# Reshaping a minibinder against a dihydroorotate dehydrogenase subunit

The target was a putative electron transfer subunit of dihydroorotate dehydrogenase B (NAD+) from the Microgenomates group, possibly a single domain of it.

Target sequence: MNNIYQTAKIKSVEIETPKVKNFILDSSIRAEPGQYVMIWLPGFNEKPFGIVKPSPLMLSIAKIGPTTEIIHKLKVGDKVTFRGPYGQSFKIKSGKILLIGGGYGVVPLYFLASSISPEKRKNITVVIGARTKKELPFVTKFKKLGCKVLVTTDDGSAGFKGFTTQLTEDLLNRKKFKAVYSCGPMIMMKKIAQLSHTKKIFCQVSLESFFKCGGFGICGECCVNGLIVCKEGPIFEGKVLL

Starting binder: MSFDLDTSGLTPAARAVLEELLDLIEERGMSADRALNRAYDAADKLSFPDQEALEIIFGNVARQARQ

Co-folded model of the target and the binder:
């Protein structure tokens, strides 16, 4: 574990959705898909953020509380202090795989997809869900990787009107997948895990509870003290949710 | 049965797959489940943009047929 803080400058800031910004830092780290970094800001507790890409280090950060509100005010040239990477990584199966992301839960799934060689990305199907079209993150980014991308919106403003779990069930009934990987709302991931279990398909989930809790702050104490949750996660087999 | 579908922007190839799906269900009385299996197989032969557009529509057909 790398417990030493590093400081990097922001090289670019991109608006992904109204509440999500992407930051590319002028630093690189060695990381595997599913891992995260801890960001520290003076006057605030450190927070975990999933890695989009490790080299250069790219993060995608939703504005959901005081720390992330401050991060969203940062500009190109500003400095970010971080440590990591931390956490277990996905076990990536060969063959056709299905990635199910709810909102900004797409982050670890994008890292997973980008870690697969370009000629094999045609075997990746991604389902991305949000409440509205404006809140769909990473759609173009997954398409540029060479993945097949399906979107769902609760309000029907793009793609399938309904939940990712409904479209996923249809896909699992009609197509064969070697593995299913999911990250997003707990309700979504529980249903995905249940569907996968019933069909005896390998399933992993990313329990980025720090992002899913909304109003719950993630204290760095869980990761600093070597808690079993930090050692065993954030990636778990889907059956832990059943 | 009639379906409420957004078919705007379909290529001719994708539209042909959709028209065959609807013909199997509406005119020839095939179950939606069997017709959808055939439609997914047909779509797999098309470009990714065509597959993406059709698979969204197939999801809507499946949902509407179960009501």
């Amino acid at each position: 574990m790398n417990n030493i803080y590093q400081t990097a400058k922001i090289k670019s800031v991109e608006i992904e959705t109204p509440k999500v910004k992407n930051f590319i830092l002028d630093s690189s780290i060695r990381a595997e898909p599913g891992q995260y970094v801890m960001i520290w800001l003076p006057g605030f507790n450190e927070k975990p953020f999933g890695i989009v890409k490790p080299s250069p280090l790219m993060l995608s950060i939703a504005k959901i509380g005081p720390t992330t509100e401050i991060i969203h005010k940062l500009k190109v040239g500003d400095k970010v202090t971080f440590r990591g990477p931390y956490g277990q990584s996905f076990k990536i199966k060969s063959g056709k795989i299905l990635l199910i992301g709810g909102g900004y839960g797409v982050v670890p799934l994008y890292f997973l997809a980008s870690s697969i060689s370009p000629e094999k990305r045609k075997n990746i199907t991604v389902v991305i869900g949000a409440r509205t079209k404006k809140e769909l993150p990473f759609v173009t980014k997954f398409k540029k990787l060479g993945c097949k991308v399906l979107v769902t919106t609760d309000d029907g403003s793009a793609g399938f009107k309904g939940f990712t779990t409904q479209l996923t069930e249809d896909l699992l009934n009609r197509k064969k997948f070697k593995a299913v990987y999911s990250c997003g709302p707990m309700i979504m991931m529980k249903k995905i895990a249940q569907l996968s279990h019933t069909k005896k398909i390998f399933c992993q989930v990313s329990l980025e509870s720090f992002f899913k809790c909304g109003g719950f702050g993630i204290c760095g104490e869980c990761c600093v003290n070597g808690l079993i949750v930090c050692k065993e996660g954030p990636i778990f087999e889907g059956k832990v949710l059943l | 049965m009639s379906f409420d579908l957004d078919t705007s922007g379909l290529t001719p190839a994708a539209r042909a797959v959709l028209e065959e799906l609807l013909d199997l269900i509406e005119e020839r009385g095939m179950s939606a489940d069997r017709a959808l299996n055939r439609a997914y197989d047909a779509a797999d032969k098309l470009s990714f943009p065509d597959q993406e557009a059709l698979e969204i529509i197939f999801g809507n057909v499946a949902r509407q047929a179960r009501q």

The site was rich in positive charge. The binder's third helix lay against the target's K148–L150 strand and F160 loop, while its second helix met the target's R174 and K175. The binder had 67 residues, so all higher residue numbers belong to the target.

All structures and outcomes here came from computation, with nothing measured in an assay. Each mutant was built from and compared with the incumbent, the best design so far.

## 1. N37->Q

After N37->Q, predicted affinity was higher. Asparagine had hydrogen-bonded to R174; glutamine bonded to its backbone and also rested against the residue. The extra reach probably helped, although the L36–R174 and N60–F160 contacts faded. This mutant became the incumbent.

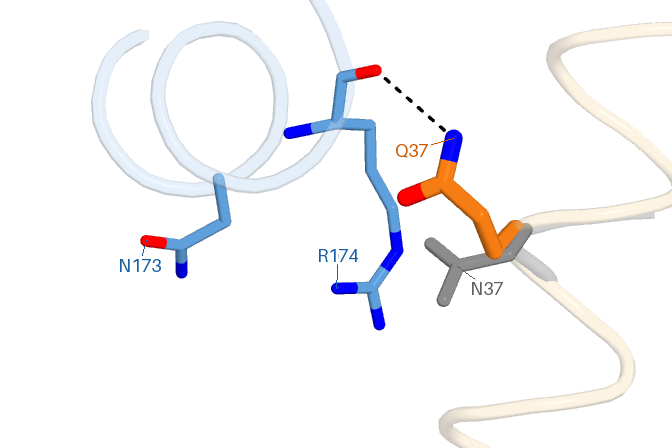
N37->Q beside target N173 and R174, with the old side chain gray, the new one orange and target residues blue. Dashes in these pictures mark polar contacts in a single prediction; the description keeps to bonds found in a majority of the models.

## 2. E55->D

For E55->D, the prediction was much weaker binding. Glutamate had formed salt bridges with K148 and K175, and the mutant could not be placed reliably. Aspartate kept the charge but may have been too short in this setting.

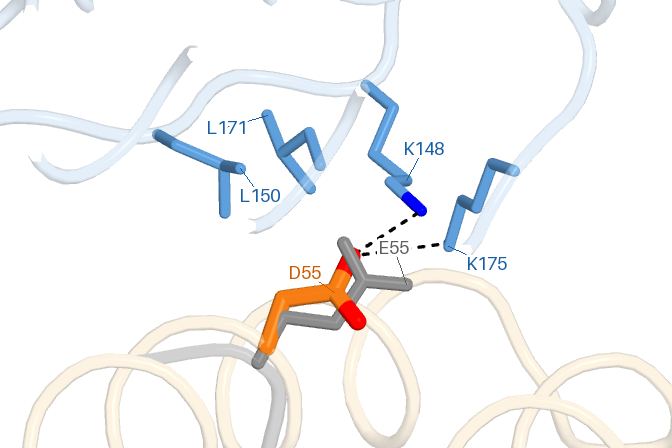
E55->D with target K148, L150 and K175.

## 3. E52->Q

Here E52->Q was examined, and modelled binding was greatly diminished. E52 had paired with K143, hydrogen-bonded to the V149 backbone and lain along K148–L150. Glutamine, similar in size but neutral, gave no dependable complex, suggesting that the charge mattered.

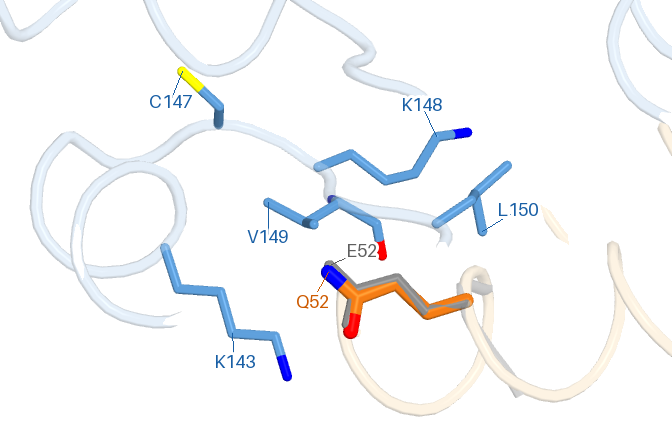
E52->Q with target K143 and K148–L150.

## 4. E52->D, E55->Q, N60->D, R63->Q

After E52->D, E55->Q, N60->D and R63->Q, predicted affinity was far lower, with no trustworthy binding mode. N60 and R63 had only grazed the F160 loop, so shortening one salt-bridging glutamate and neutralizing the other seemed the likelier causes.

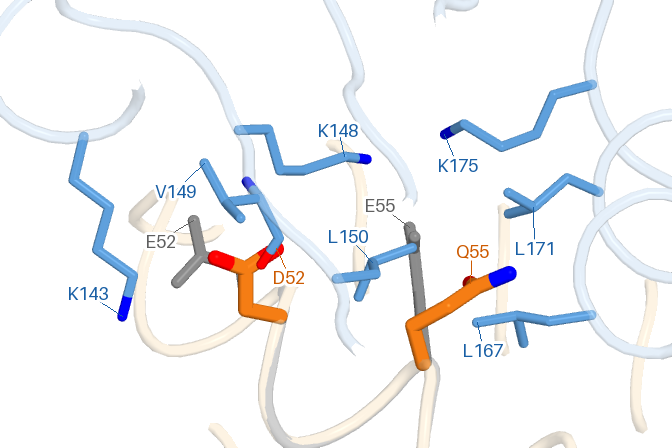
E55->Q and E52->D overlaid on the earlier pose, with target K143, K148 and K175.

## 5. L36->F, E52->F, I56->V, G59->E

The prediction for L36->F, E52->F, I56->V and G59->E was a steep loss of binding. No clear arrangement emerged. Phenylalanine could not pair with K143, valine offered L150 and F160 less surface, and E59 may have repelled nearby D170.

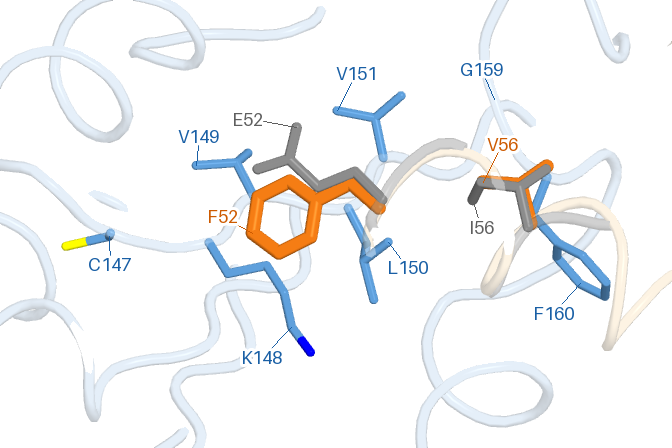
E52->F and I56->V overlaid on the earlier pose, with target V149, L150 and F160.

## 6. Q37->E, F48->D, E52->L, I56->E

This mutant combined Q37->E, F48->D, E52->L and I56->E. Modelled binding fell sharply, and its placement was uncertain. Besides removing E52's charge, it put acids where F48 had touched K122, C147 and K148 and where I56 had covered L150, G159 and F160. Those nonpolar contacts may have tolerated charge poorly.

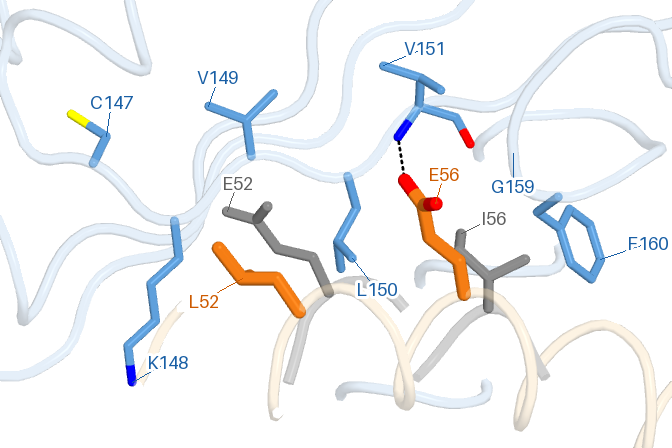
E52->L and I56->E with target V149, L150 and F160.

## 7. Q37->D, F48->K, E55->Y, I56->V

After Q37->D, F48->K, E55->Y and I56->V, predicted affinity was lower. D37 traded a backbone hydrogen bond for a salt bridge with R174, K48 bonded to the G146 backbone, and V56 kept isoleucine's partners. Y55 lay against K148 and L150 and hydrogen-bonded to K175, but the salt bridges there were gone. That loss may have outweighed the gains, which included an R66–D170 pair.

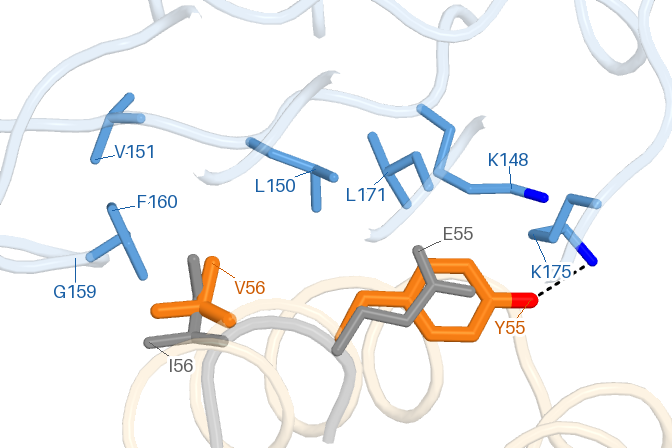
E55->Y and I56->V with target K148, L150, F160 and K175.

## 8. L36->Y, Q51->Y, E55->D, G59->R

For L36->Y, Q51->Y, E55->D and G59->R, the computed result was much poorer binding. Q51 had hydrogen-bonded to K148, and the bulkier side chains may have crowded the interface. E55->D alone had already left this incumbent without a reliable fit, so the same result here said little about the others.

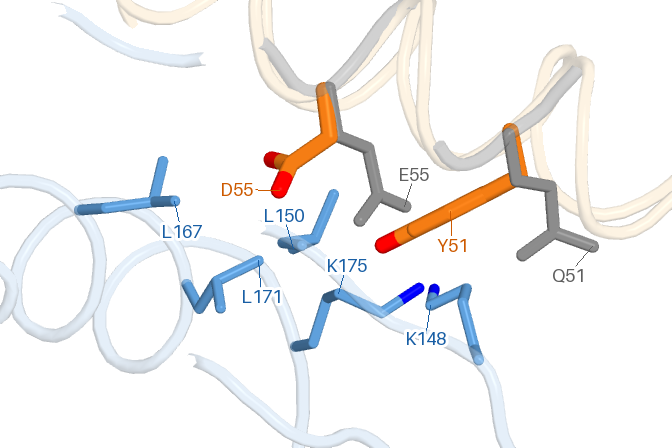
E55->D and Q51->Y overlaid on the earlier pose, with target K148, L150 and K175.

## 9. Q37->D, K45->D, F48->P, E52->D

Here Q37->D, K45->D, F48->P and E52->D were examined. Predicted binding dropped heavily, leaving no convincing complex. K45 had lacked a steady partner, but proline removed F48's ring and may have distorted the helix, while D52 may have fallen short of K143.

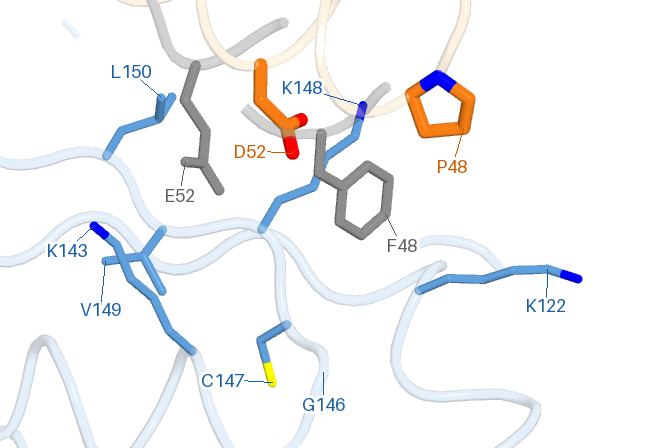
E52->D and F48->P with target K122, K143 and K148.

## 10. E52->K

After E52->K, predicted affinity was far lower. The mutant found no well-defined position. Lysine put positive charge where glutamate had paired with K143, presumably turning attraction into repulsion.

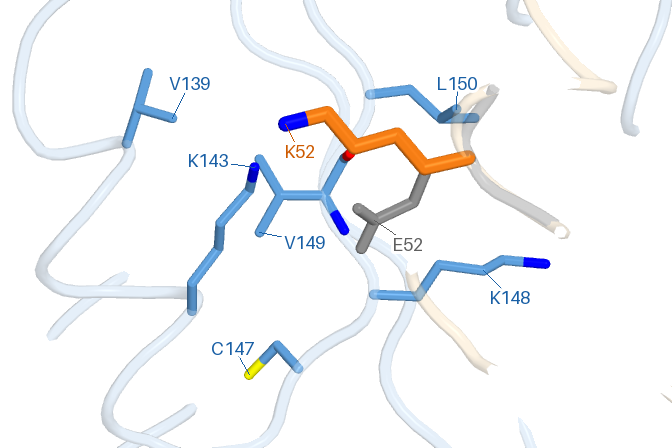
E52->K overlaid on the earlier pose, with target K143 and K148–L150.

## 11. Q37->F, D44->Y

The prediction for Q37->F with D44->Y was much weaker binding, in an uncertain orientation. Phenylalanine could not make Q37's hydrogen bond to the R174 backbone, nor tyrosine D44's salt bridge with K175. Either loss, or the added bulk, could have been responsible.

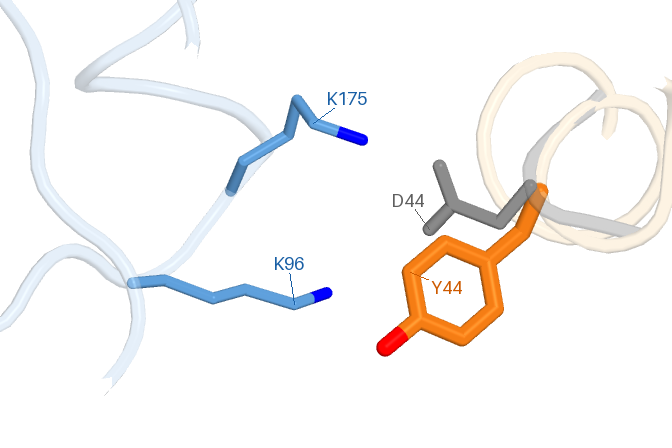
D44->Y overlaid on the earlier pose, with target K96 and K175.

## 12. F48->M, N60->M

This mutant paired F48->M with N60->M, and modelled binding was enhanced. M48 retained contact with K122 and K148, though not C147. M60 settled against F160, which asparagine had only brushed; a flexible, nonpolar chain plausibly suited that ring. Y40 also gained a hydrogen bond to D170, and L36 returned to R174. Both replacements entered the new incumbent, their contributions unseparated.

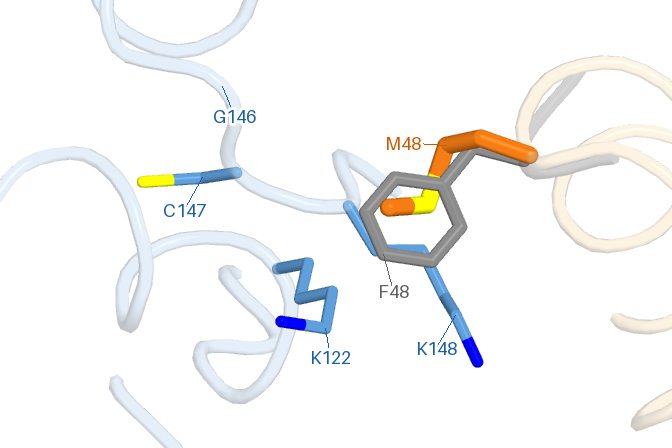
F48->M with target K122, C147 and K148.

## 13. Q51->E, E55->K, G59->D, R63->K

After Q51->E, E55->K, G59->D and R63->K, predicted affinity was far lower, without a credible docking. K55 would have faced K148 and K175, and D59 would have approached D170, so repulsion was a likely cause. The hydrogen bonds from Q51 to K148 and R63 to the K161 backbone were also at risk.

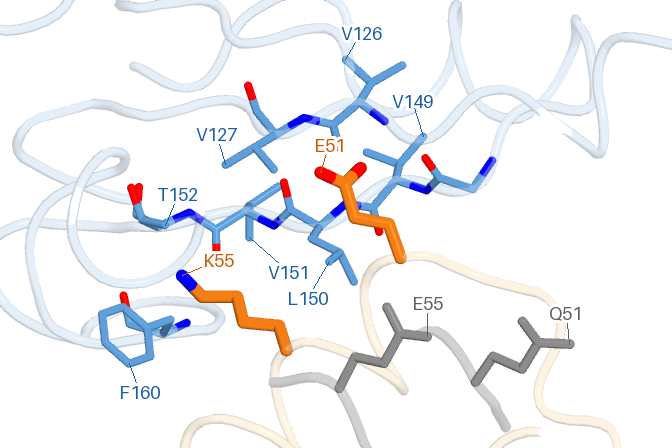
E55->K and Q51->E overlaid on the earlier pose, with target K148, L150 and F160.

## 14. E19->R, Q37->N, M48->Q, E55->Y

For E19->R, Q37->N, M48->Q and E55->Y, the prediction was reduced binding. Position 19 still had no steady partner. Q48 left K122 but bonded to the G146 and C147 backbone. N37 scarcely reached R174, and Y55 touched L171 but again gave up the lysine salt bridges. These last two changes offered a plausible explanation.

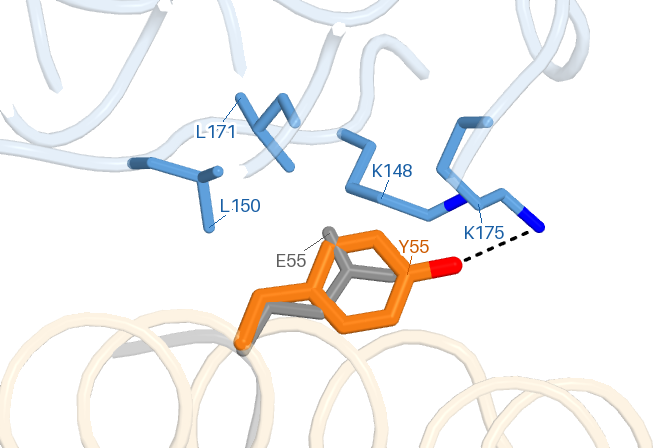
E55->Y with target K148, L150, L171 and K175.

## 15. Y40->F, I56->Q

Here Y40->F and I56->Q were examined. Modelled binding was greatly diminished, and the fit unresolved. Phenylalanine lacked the hydroxyl that had bonded to D170, while glutamine brought a polar group to the nonpolar L150–F160 patch. The two effects could not be separated.

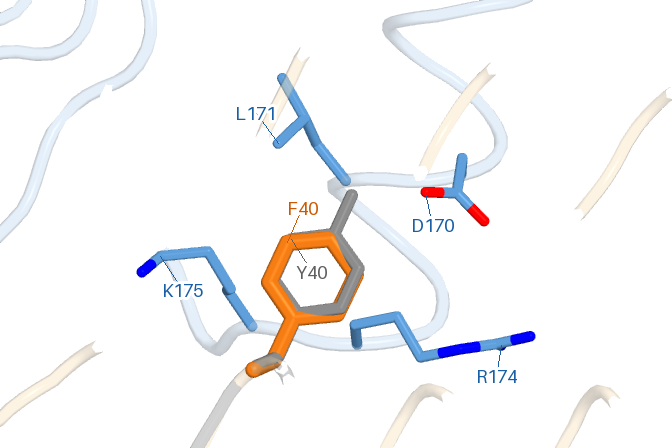
Y40->F overlaid on the earlier pose, with target D170, R174 and K175.

## 16. L21->A, Y40->D, E55->D, G59->A

After L21->A, Y40->D, E55->D and G59->A, predicted affinity was higher. D40 exchanged tyrosine's D170 hydrogen bond for salt bridges with R174 and K175, while the D33–R174 and D44–K175 pairs disappeared. A59 filled space beside F160 and D170, F58 gained contact with R174, and position 21 stayed off the interface.

D55 kept the salt bridges to K148 and K175, although the same replacement had been very costly alone. Perhaps the changed surroundings let a shorter acid reach. All four replacements passed into the new incumbent.

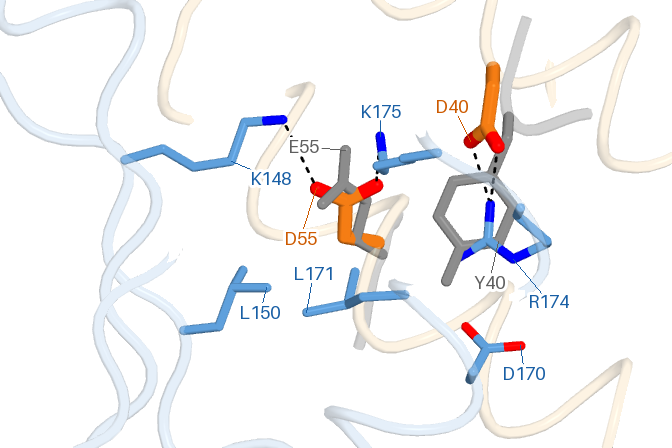
E55->D and Y40->D with target K148, D170, R174 and K175.

## 17. F58->Q

The prediction for F58->Q was a large loss of binding, with no reliable placement. F58 had rested against R174, and aromatic rings often suit arginine's flat, charged end. Glutamine may have lost that support or destabilized the binder itself.

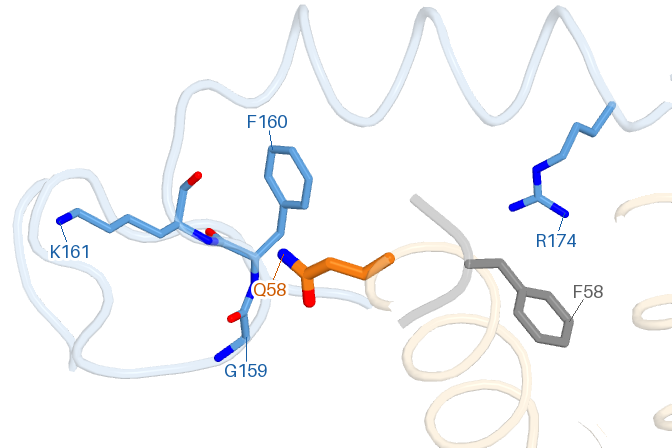
F58->Q overlaid on the earlier pose, with target F160 and R174.

## The resulting design

Mutant 16 was the best overall, with a confidently modelled interface and predicted binding far above the start. It carried L21->A, N37->Q, Y40->D, F48->M, E55->D, G59->A and N60->M.

Final binder: MSFDLDTSGLTPAARAVLEEALDLIEERGMSADRALQRADDAADKLSMPDQEALDIIFAMVARQARQ

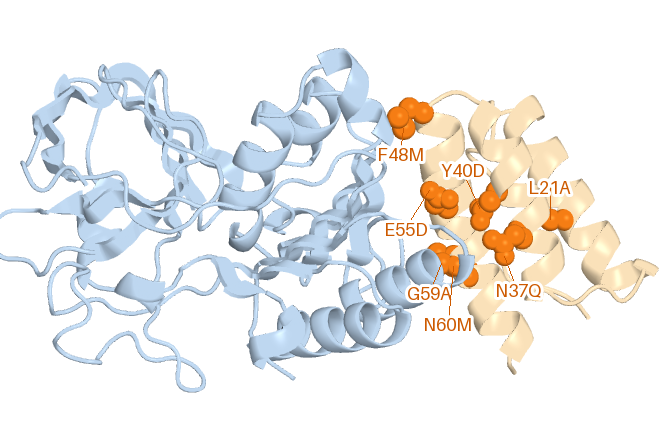
The final complex, with the target pale blue, the binder pale orange and side chains differing from the start as orange spheres.

## What this target wants from a binder

The predictions favored acids facing the target's basic residues: glutamate at binder position 52 for K143, an acid at 55 for K148 and K175, and, in the final combination, aspartate at 40 for R174 and K175. The preferred length at 55 depended on the rest of the design.

They also favored nonpolar I56, A59 and M60 around the target's F160, M48 beside K122 and K148, and aromatic F58 against R174. Q37, Q51 and R63 supplied hydrogen bonds to R174, K148 and K161, respectively.

The clearest things to avoid were neutralizing or reversing the charge of E52 and replacing F58's ring with glutamine. Mutants lacking an acid at 55, or with a polar residue at 56 or a charge at 59, were also predicted to bind worse, though each carried other replacements too.